Researcher: A single lysine on one of the target's helices makes hydrogen bonds with the nanobody's CDR1 loop while CDR2 rests against it. The target is a DUF3240 domain-containing protein from Hyphomicrobiales.

Target sequence: MQIVEVFLPLDTGSGIPIEPEIIEGIVGGLADRFGGATAFTRAPADGLWKQGATMQKDRILIIEVMVSELDQGWWKKYRTKLEREFEQDEVLIRVTSCRTI

Starting nanobody: QVQLQESGGGLVQAGGSLRLSCTTSGFILNFNAMSWFRQAPGEEREFVGAIDITDLSTDYADSVKGRFTISRDNAKNTFYLQMNSLKTEDTAVYYCAASTNDYPTLSDESSYNYWGQGTQVTVSS

Predicted structure:
């Protein structure tokens, strides 16, 4: 089993908020394809990072799916579509091996 | 339910131009390809052109290369066929189609699982 995590900003690269319908379409499409998907947001950390702390206002959406086999070709294509839709130079997709009991 | 709807068909003189539109109610990121096919009376439906949604590469039938251009409006769920230098042979019902196939053969009708109702294009001499 593998956990696939997709990291998306809640705003486009141009600063435009992501429409909820787009997020729903992504979660729904992945859920239909893989039998389920979980979405949650991560708030920016409160605290100083480096000299002259900068307030972080960006929230990150994380969409998680579990897969029995990883189709790398499909995920690379899907990442490209996400990068275009979110106007991002790079969308992070993290894969972690796991087992279930 | 995913629906596709064509518009922009009509009557045009040979040598003229026409732009067809295809709108979708589906979520476009679930598609891997979108295409145009056409069918003249008494003929088999034939491939016109397609666009791969992932990399935006395009493919065209030889009979329309250099005259027809497929594009997508990133801000809309809309897909276009720009038809220039129209000939009487281009007279047909034009259909848009979409594929959720993971590895579609762009020119193969069987790769497409959603189809519009068609729009008539008539090119007069």
């Amino acid at each position: 089993m593998q956990i696939v995590e997709v990291f998306l900003p809640l705003d486009t690269g141009s600063g435009i908020p992501i429409e909820p319908e787009i997020i729903e379409g992504i979660v729904g499409g992945l859920a239909d394809r893989f039998g389920g998907a979980t979405a949650f947001t991560r708030a920016p950390a409160d605290g100083l990072w480096k000299q002259g702390a900068t307030m972080q206002k960006d929230r990150i959406l994380i969409i998680e799916v579990m897969v029995s086999e990883l189709d790398q070709g499909w995920w690379k294509k899907y990442r490209t579509k996400l990068e275009r839709e979110f106007e991002q130079d790079e969308v992070l997709i993290r894969v972690t091996s796991c087992r279930t009991i | 339910q995913v629906q596709l709807q064509e518009s922009g068909g009509g009557l045009v003189q040979a040598g003229g131009s026409l732009r067809l539109s295809c709108t979708t109610s589906g979520f476009i990121l679930n598609f891997n390809a979108m295409s145009w096919f056409r069918q003249a009376p008494g003929e088999e439906r034939e491939f016109v052109g397609a666009i791969d949604i992932t990399d935006l590469s395009t493919d065209y039938a030889d009979s329309v290369k250099g005259r027809f251009t497929i594009s997508r409006d990133n801000a809309k769920n809309t897909f276009y066929l720009q038809m220039n230098s129209l000939k009487t042979e281009d007279t047909a019902v034009y259909y848009c189609a979409a594929s959720t196939n993971d590895y579609p053969t762009l020119s193969d009708e069987s790769s497409y699982n959603y189809w519009g109702q068609g729009t008539q294009v008539t090119v007069s001499s």

Modeller: That is target Lys81, with numbering sequential along each chain rather than by an antibody scheme. All structures and binding outcomes here are computed, not measured. Each candidate puts substitutions into the incumbent, the best nanobody so far.

Researcher: Take Phe27Tyr/Asn30Gly/Ile53Pro. Phe27 lies against target Ile22, Gly25 and Ile26, and Asn30 grazes Gly25 and Gly29. Ile53 rests on target Lys81 and hydrogen-bonds to Arg84 through its backbone. Is this worth pursuing for binding?

Modeller: No, it is predicted to bind worse, so the starting design stays. Its position on the target is uncertain. Tyrosine's hydroxyl may suit the nonpolar patch poorly, or glycine and proline may disturb the loops.

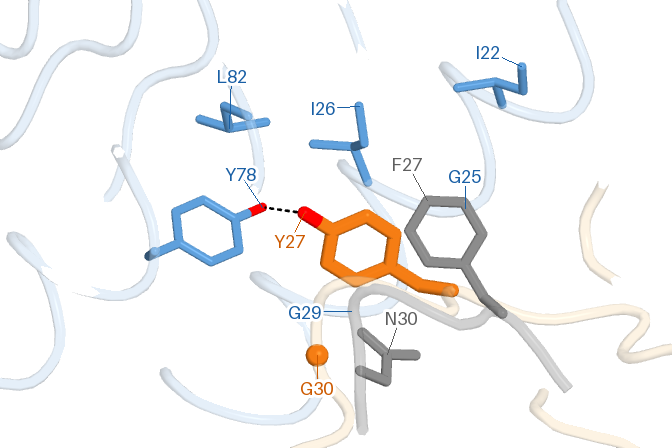
Phe27Tyr and Asn30Gly near target Ile22, Gly25, Ile26 and Gly29, with old side chains gray, new ones orange and target residues blue. Here and below, any dashes link polar atoms that lie close in one sampled model; only those that persist from model to model count as bonds in the text.

Researcher: In Leu56Gly/Thr100Lys/Tyr103Glu/Leu106Phe, the old Leu56 leans on target Arg84 and Tyr103 hydrogen-bonds to target Asp71. The other two make no lasting contact. Which binds more strongly, candidate or incumbent?

Modeller: Neither; they look equivalent in the predictions, and the incumbent stays. Glu103 forms a salt bridge with target Lys77, but Gly56 hardly reaches Arg84, and binder Asp102 sits near the like-charged target Asp71. Gains and costs may cancel.

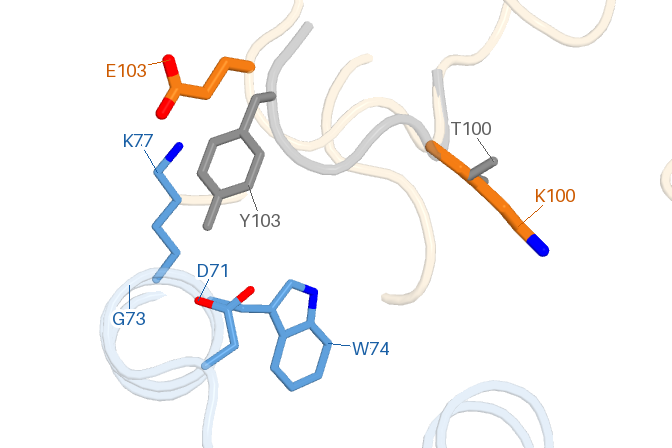
Tyr103Glu and Thr100Lys, with target Asp71, Trp74 and Lys77.

Researcher: Thr54Pro replaces a CDR2 threonine that touches target Lys77 and Thr80, with a backbone hydrogen bond to Arg84. Does it lose or gain affinity?

Modeller: It gains predicted affinity and becomes the incumbent. Pro54 keeps the backbone bond and now lies against target Lys77 and Lys81. Its ring probably suits the lysines' hydrocarbon stems and may stiffen the loop.

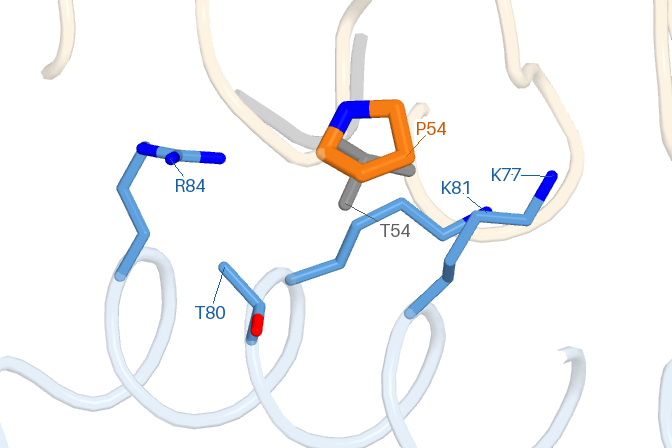
Thr54Pro, with target Lys77, Thr80, Lys81 and Arg84.

Researcher: Tyr103Asp changes the CDR3 tyrosine that hydrogen-bonds to target Asp71. Does that make a better or a worse binder?

Modeller: A worse binder, by prediction, so it is set aside. No reliable bound arrangement emerges. Plausibly, it trades a hydrogen bond for repulsion from Asp71.

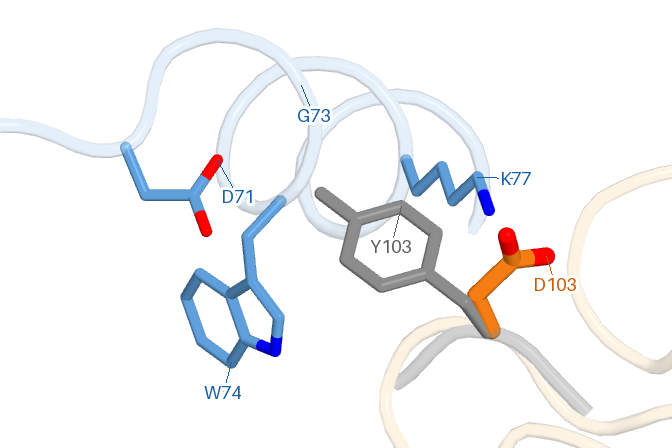
Tyr103Asp, with target Asp71, Trp74 and Lys77.

Researcher: Consider Leu29Val/Asn32Trp/Pro54Glu/Leu56Trp. Leu29 nestles among target Ile26, Lys81, Leu82 and Glu85, and both its backbone and Asn32 hydrogen-bond to Lys81. Pro54 meets the two target lysines, and Leu56 meets Arg84. Gain, loss or neutral?

Modeller: A predicted loss, leaving the incumbent in place. The candidate cannot be placed with confidence. Tryptophan may be too bulky to replace Asn32 beside the lysine, though any of the four could be responsible.

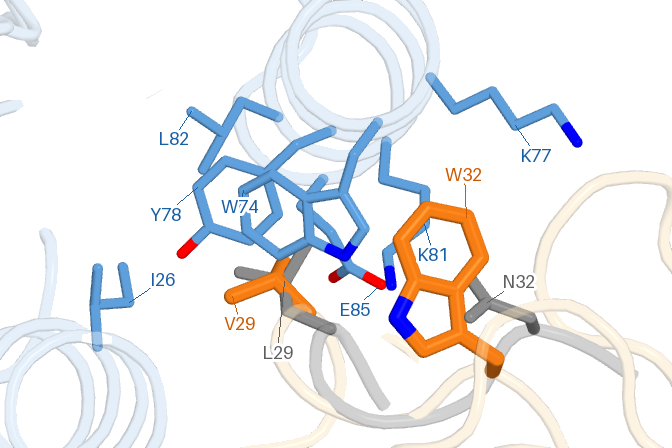
Leu29Val and Asn32Trp, with target Ile26, Lys81, Leu82 and Glu85.

Researcher: Asn32Arg/Asp55Tyr/Leu56Met/Asp102Thr alters Asp102, which forms a salt bridge with target Arg33 and hydrogen bonds with Trp74 and Lys77. Asn32 bonds to target Lys81, while Asp55 brushes Arg84 and Leu56 leans on it. Is this one worth pursuing?

Modeller: No, modelled binding is far worse, and it is dropped. With no dependable structure, I can only infer that losing an acid and adding arginine suits this positively charged surface badly.

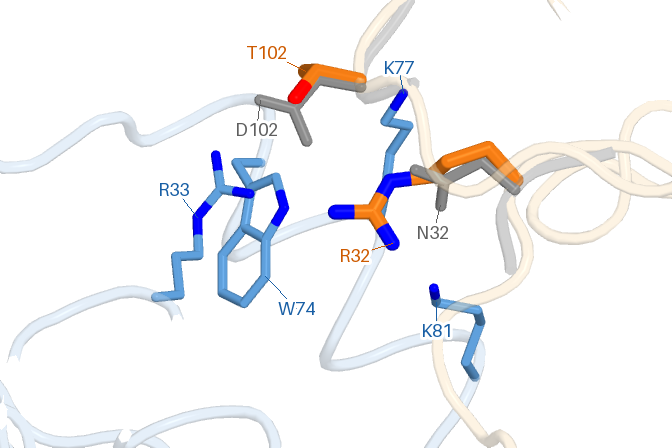
Asp102Thr and Asn32Arg laid onto the earlier design's pose, with target Arg33, Trp74, Lys77 and Lys81.

Researcher: Leu56Ser alone replaces the leucine lying against target Arg84. How does it rank against the incumbent?

Modeller: The incumbent is predicted to bind more strongly and stays. Ser56 does hydrogen-bond to Arg84, but in this setting that may not repay the lost packing, since water competes for such bonds.

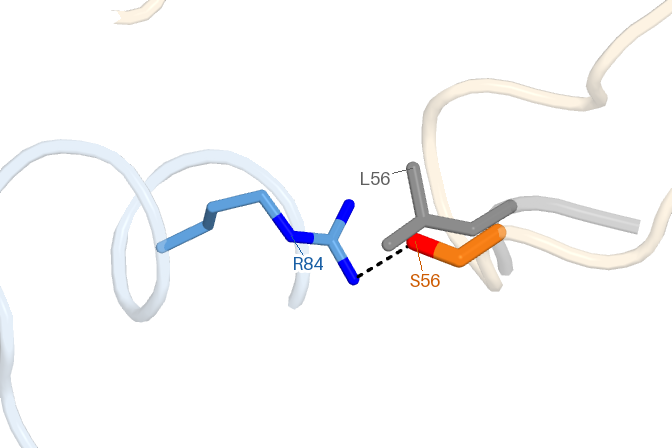
Leu56Ser beside target Arg84.

Researcher: Ile53Asp changes the isoleucine that rests on target Lys81 and bonds to Arg84 through its backbone. Does affinity rise or fall?

Modeller: Computed affinity falls, so Ile53 stays. Asp53 makes salt bridges with both residues, yet binder Leu29 loses its packing on target Ile26 and Lys81, and binder Arg72 loses its bridge to target Glu85. The new charge pairs seem to cost too much nearby.

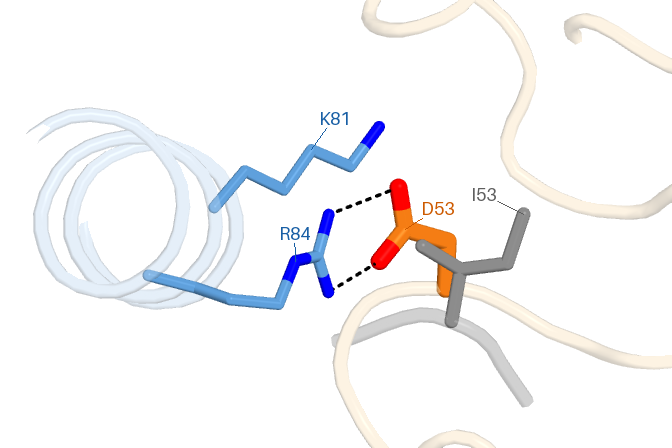
Ile53Asp, with target Lys81 and Arg84.

Researcher: Now Leu29Ile/Asn30Phe/Asp102Glu. Leu29 sits among target Ile26, Lys81, Leu82 and Glu85, Asn30 skims target Gly29 and Lys81, and Asp102 engages target Arg33, Trp74 and Lys77. Better binder or worse?

Modeller: Far worse in the predictions, and it is not kept. No clear binding mode explains why. Even conservative substitutions change branching or reach, and phenylalanine adds rigid bulk, so poor fit is possible.

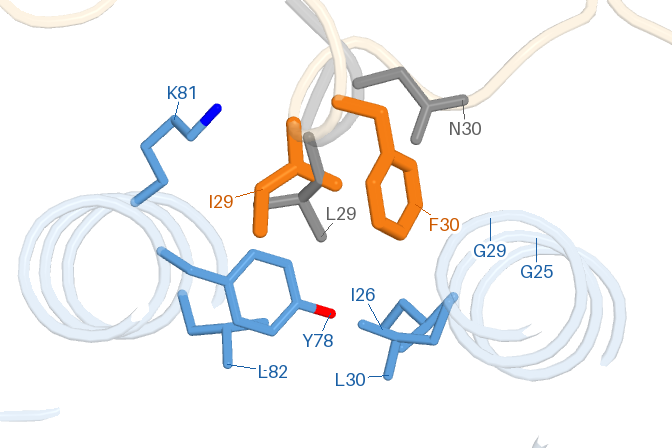
Leu29Ile and Asn30Phe, with target Ile26, Gly29, Tyr78 and Lys81.

Researcher: Phe27Leu/Leu29Tyr/Pro54Glu/Asp102Tyr changes Leu29 and Asp102, with those same contacts, plus Phe27 on the target's isoleucine patch and Pro54 on its lysines. How would you label it for binding?

Modeller: A large predicted loss, so the incumbent holds. The bound position is unresolved. Contacts in all three CDRs change together, probably more than the interface tolerates.

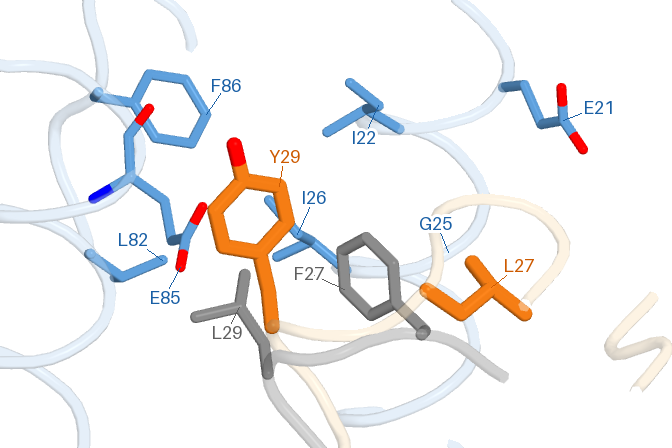
Leu29Tyr and Phe27Leu, with target Ile22, Ile26, Leu82 and Glu85.

Researcher: In Gly26Gln/Asn30Met/Asp55Glu, Gly26 has no stable contact, Asn30 only skims target Gly29 and Lys81, and Asp55 just reaches target Arg84. Is it worth pursuing?

Modeller: Yes, it is predicted to bind far better and becomes the incumbent. Met30 settles against target Gly29, Arg33, Trp74 and Tyr78, Glu55 forms a salt bridge with Arg84, and Gln26 grazes Gly29 and Asp32. The binder's framework joins in, with Asn74 bonding to target Glu85 and Ala75 touching target Glu19 and Ile22, though binder Leu29 loses some packing and Ile53 its backbone bond. Flexible methionine likely fills a partly aromatic hollow while glutamate supplies extra reach, but their shares cannot be separated.

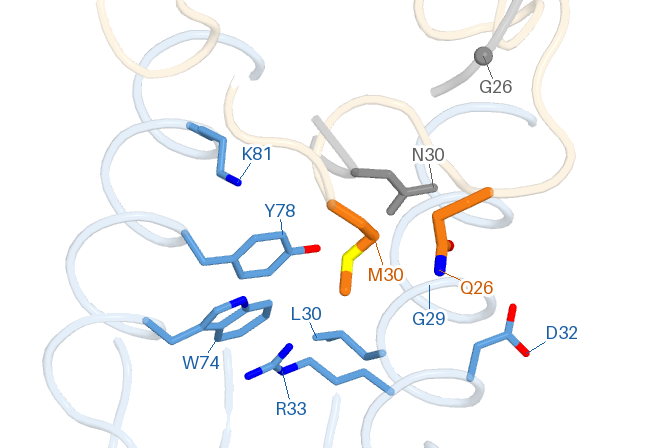
Asn30Met and Gly26Gln, with target Gly29, Asp32, Arg33, Trp74 and Tyr78.

Researcher: Take Leu29Asp/Asn32Glu/Pro54Trp/Glu55Trp. Leu29 touches target Glu85 and, like Asn32, bonds to Lys81. Pro54 lies on the target lysines, and Glu55 pairs with Arg84. Which binds more strongly, this or the incumbent?

Modeller: The incumbent, by a wide predicted margin, and it stays. The candidate has no trustworthy placement. Asp29 may repel target Glu85, while the tryptophans add bulk and remove the acid facing Arg84.

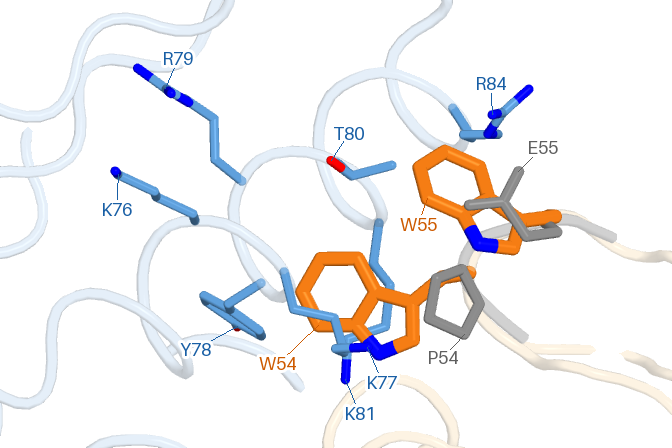
Pro54Trp and Glu55Trp laid onto the earlier design's pose, with target Lys77, Thr80, Lys81 and Arg84.

Researcher: Gln26His/Met30Ser/Glu55Gln changes the glutamine grazing target Gly29 and Asp32, the methionine against Trp74 and Tyr78, and the glutamate paired with Arg84. Is affinity lost or gained?

Modeller: Predicted affinity drops sharply, so none is kept. The new contacts are uncertain, but serine is presumably too small and polar for the hollow, and neutral glutamine cannot form a salt bridge.

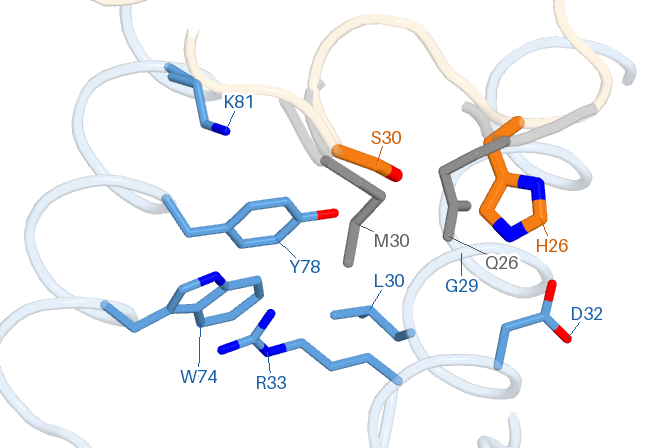
Met30Ser and Gln26His, with target Gly29, Asp32, Trp74 and Tyr78.

Researcher: Phe27His/Met30Leu/Phe31Tyr/Pro54Ile changes the residues on the target's isoleucine patch, hollow and lysines, plus Phe31, whose backbone bonds to target Lys81. Does the binder get better or worse?

Modeller: Worse, as modelled, and the incumbent remains. His27 loses target Ile22, and Leu30 loses Arg33. Tyr31 keeps its backbone bond, while Ile54 adds target Thr80 but loses the bond to Arg84. Thinner CDR1 packing may contribute, despite some contacts gained elsewhere.

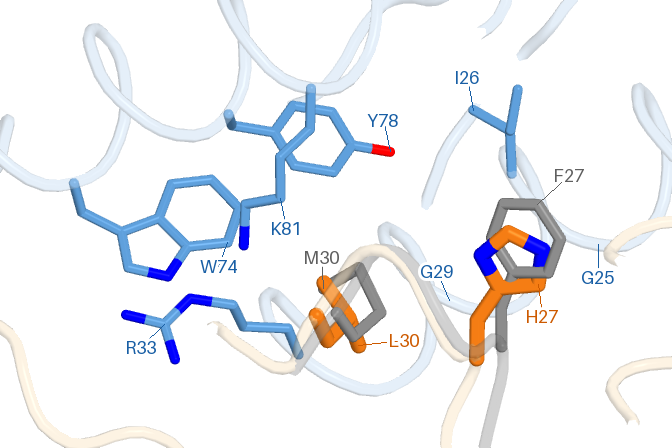
Met30Leu and Phe27His, with target Ile26, Gly29, Arg33, Trp74 and Tyr78.

Researcher: Phe31Glu stands alone, at a residue whose only steady contact is that backbone bond to target Lys81. Gain, loss or neutral?

Modeller: A large computed loss, so Phe31 stays. No convincing complex emerges, and a backbone contact does not explain the result. The ring may support CDR1's shape from within.

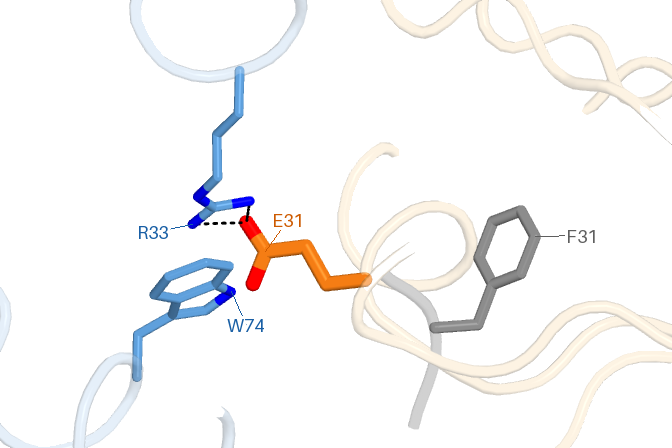
Phe31Glu, with target Arg33 and Trp74.

Researcher: In Ile28Leu/Met34Leu/Leu56Ser/Tyr103Asp, neither Ile28 nor Met34 holds a target contact. Leu56 leans on target Arg84, and Tyr103 now only brushes target Lys77. Is it worth pursuing for binding?

Modeller: Yes, it is expected to bind better and becomes the incumbent. Ser56 scarcely meets Arg84, and the other three make no lasting contact. Elsewhere, binder Leu29 regains packing on target Lys81 and Asp102 gains a salt bridge to target Lys77, while Ala75 leaves target Glu19.

Leu56Ser and Tyr103Asp each fared worse alone in an earlier incumbent. They may cost less now that Glu55 holds Arg84 and the bond to target Asp71 is already gone, or the new leucines may compensate by adjusting CDR1. The contacts do not settle it.

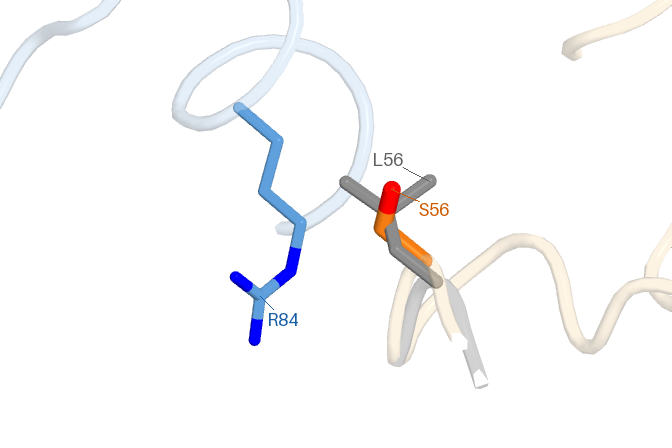
Leu56Ser, with target Arg84.

Researcher: Which design is best overall?

Modeller: That one, predicted to bind far better than the start. It carries Gly26Gln/Ile28Leu/Asn30Met/Met34Leu/Thr54Pro/Asp55Glu/Leu56Ser/Tyr103Asp, and its modelled interface is confident.

Final sequence: QVQLQESGGGLVQAGGSLRLSCTTSQFLLMFNALSWFRQAPGEEREFVGAIDIPESSTDYADSVKGRFTISRDNAKNTFYLQMNSLKTEDTAVYYCAASTNDDPTLSDESSYNYWGQGTQVTVSS

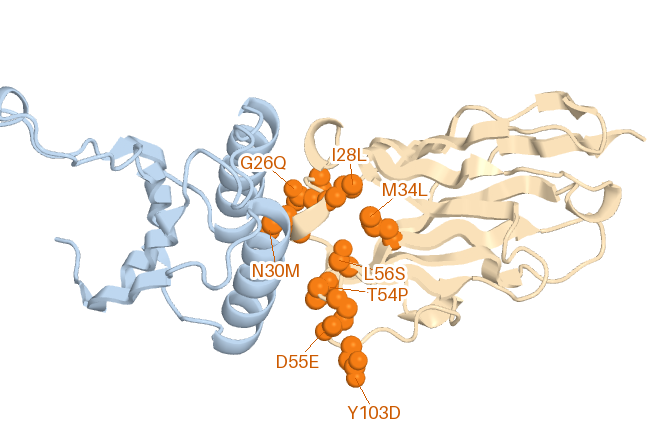
The whole final complex, with the target pale blue, the binder pale orange and side chains that differ from the start as orange spheres.

Researcher: What does this target want from a binder?

Modeller: The predictions favor nonpolar packing from CDR1: Phe27 on target Ile22, Gly25 and Ile26, Leu29 on target Lys81 and Glu85, and a long, flexible Met30 against target Gly29, Arg33, Trp74 and Tyr78. Target Lys81 is central, hydrogen-bonded by binder Asn32 and the backbones of Leu29 and Phe31, and flanked by nonpolar Ile53 and Pro54. That proline is the only gain shown by a lone substitution.

They also favor acids at binder positions 55 and 102, pairing with target Arg84 and Lys77, with framework Asn74 and Ala75 extending the interface. Acids are not favored everywhere on this basic surface, however: replacing binder Phe31 or Ile53 with one lowers predicted binding, at position 53 despite new salt bridges. The predictions likewise discourage bulky replacements for Asn32 or Pro54 and changes to Phe27, Leu29, Met30 or Asp102, although that evidence comes only from combined substitutions.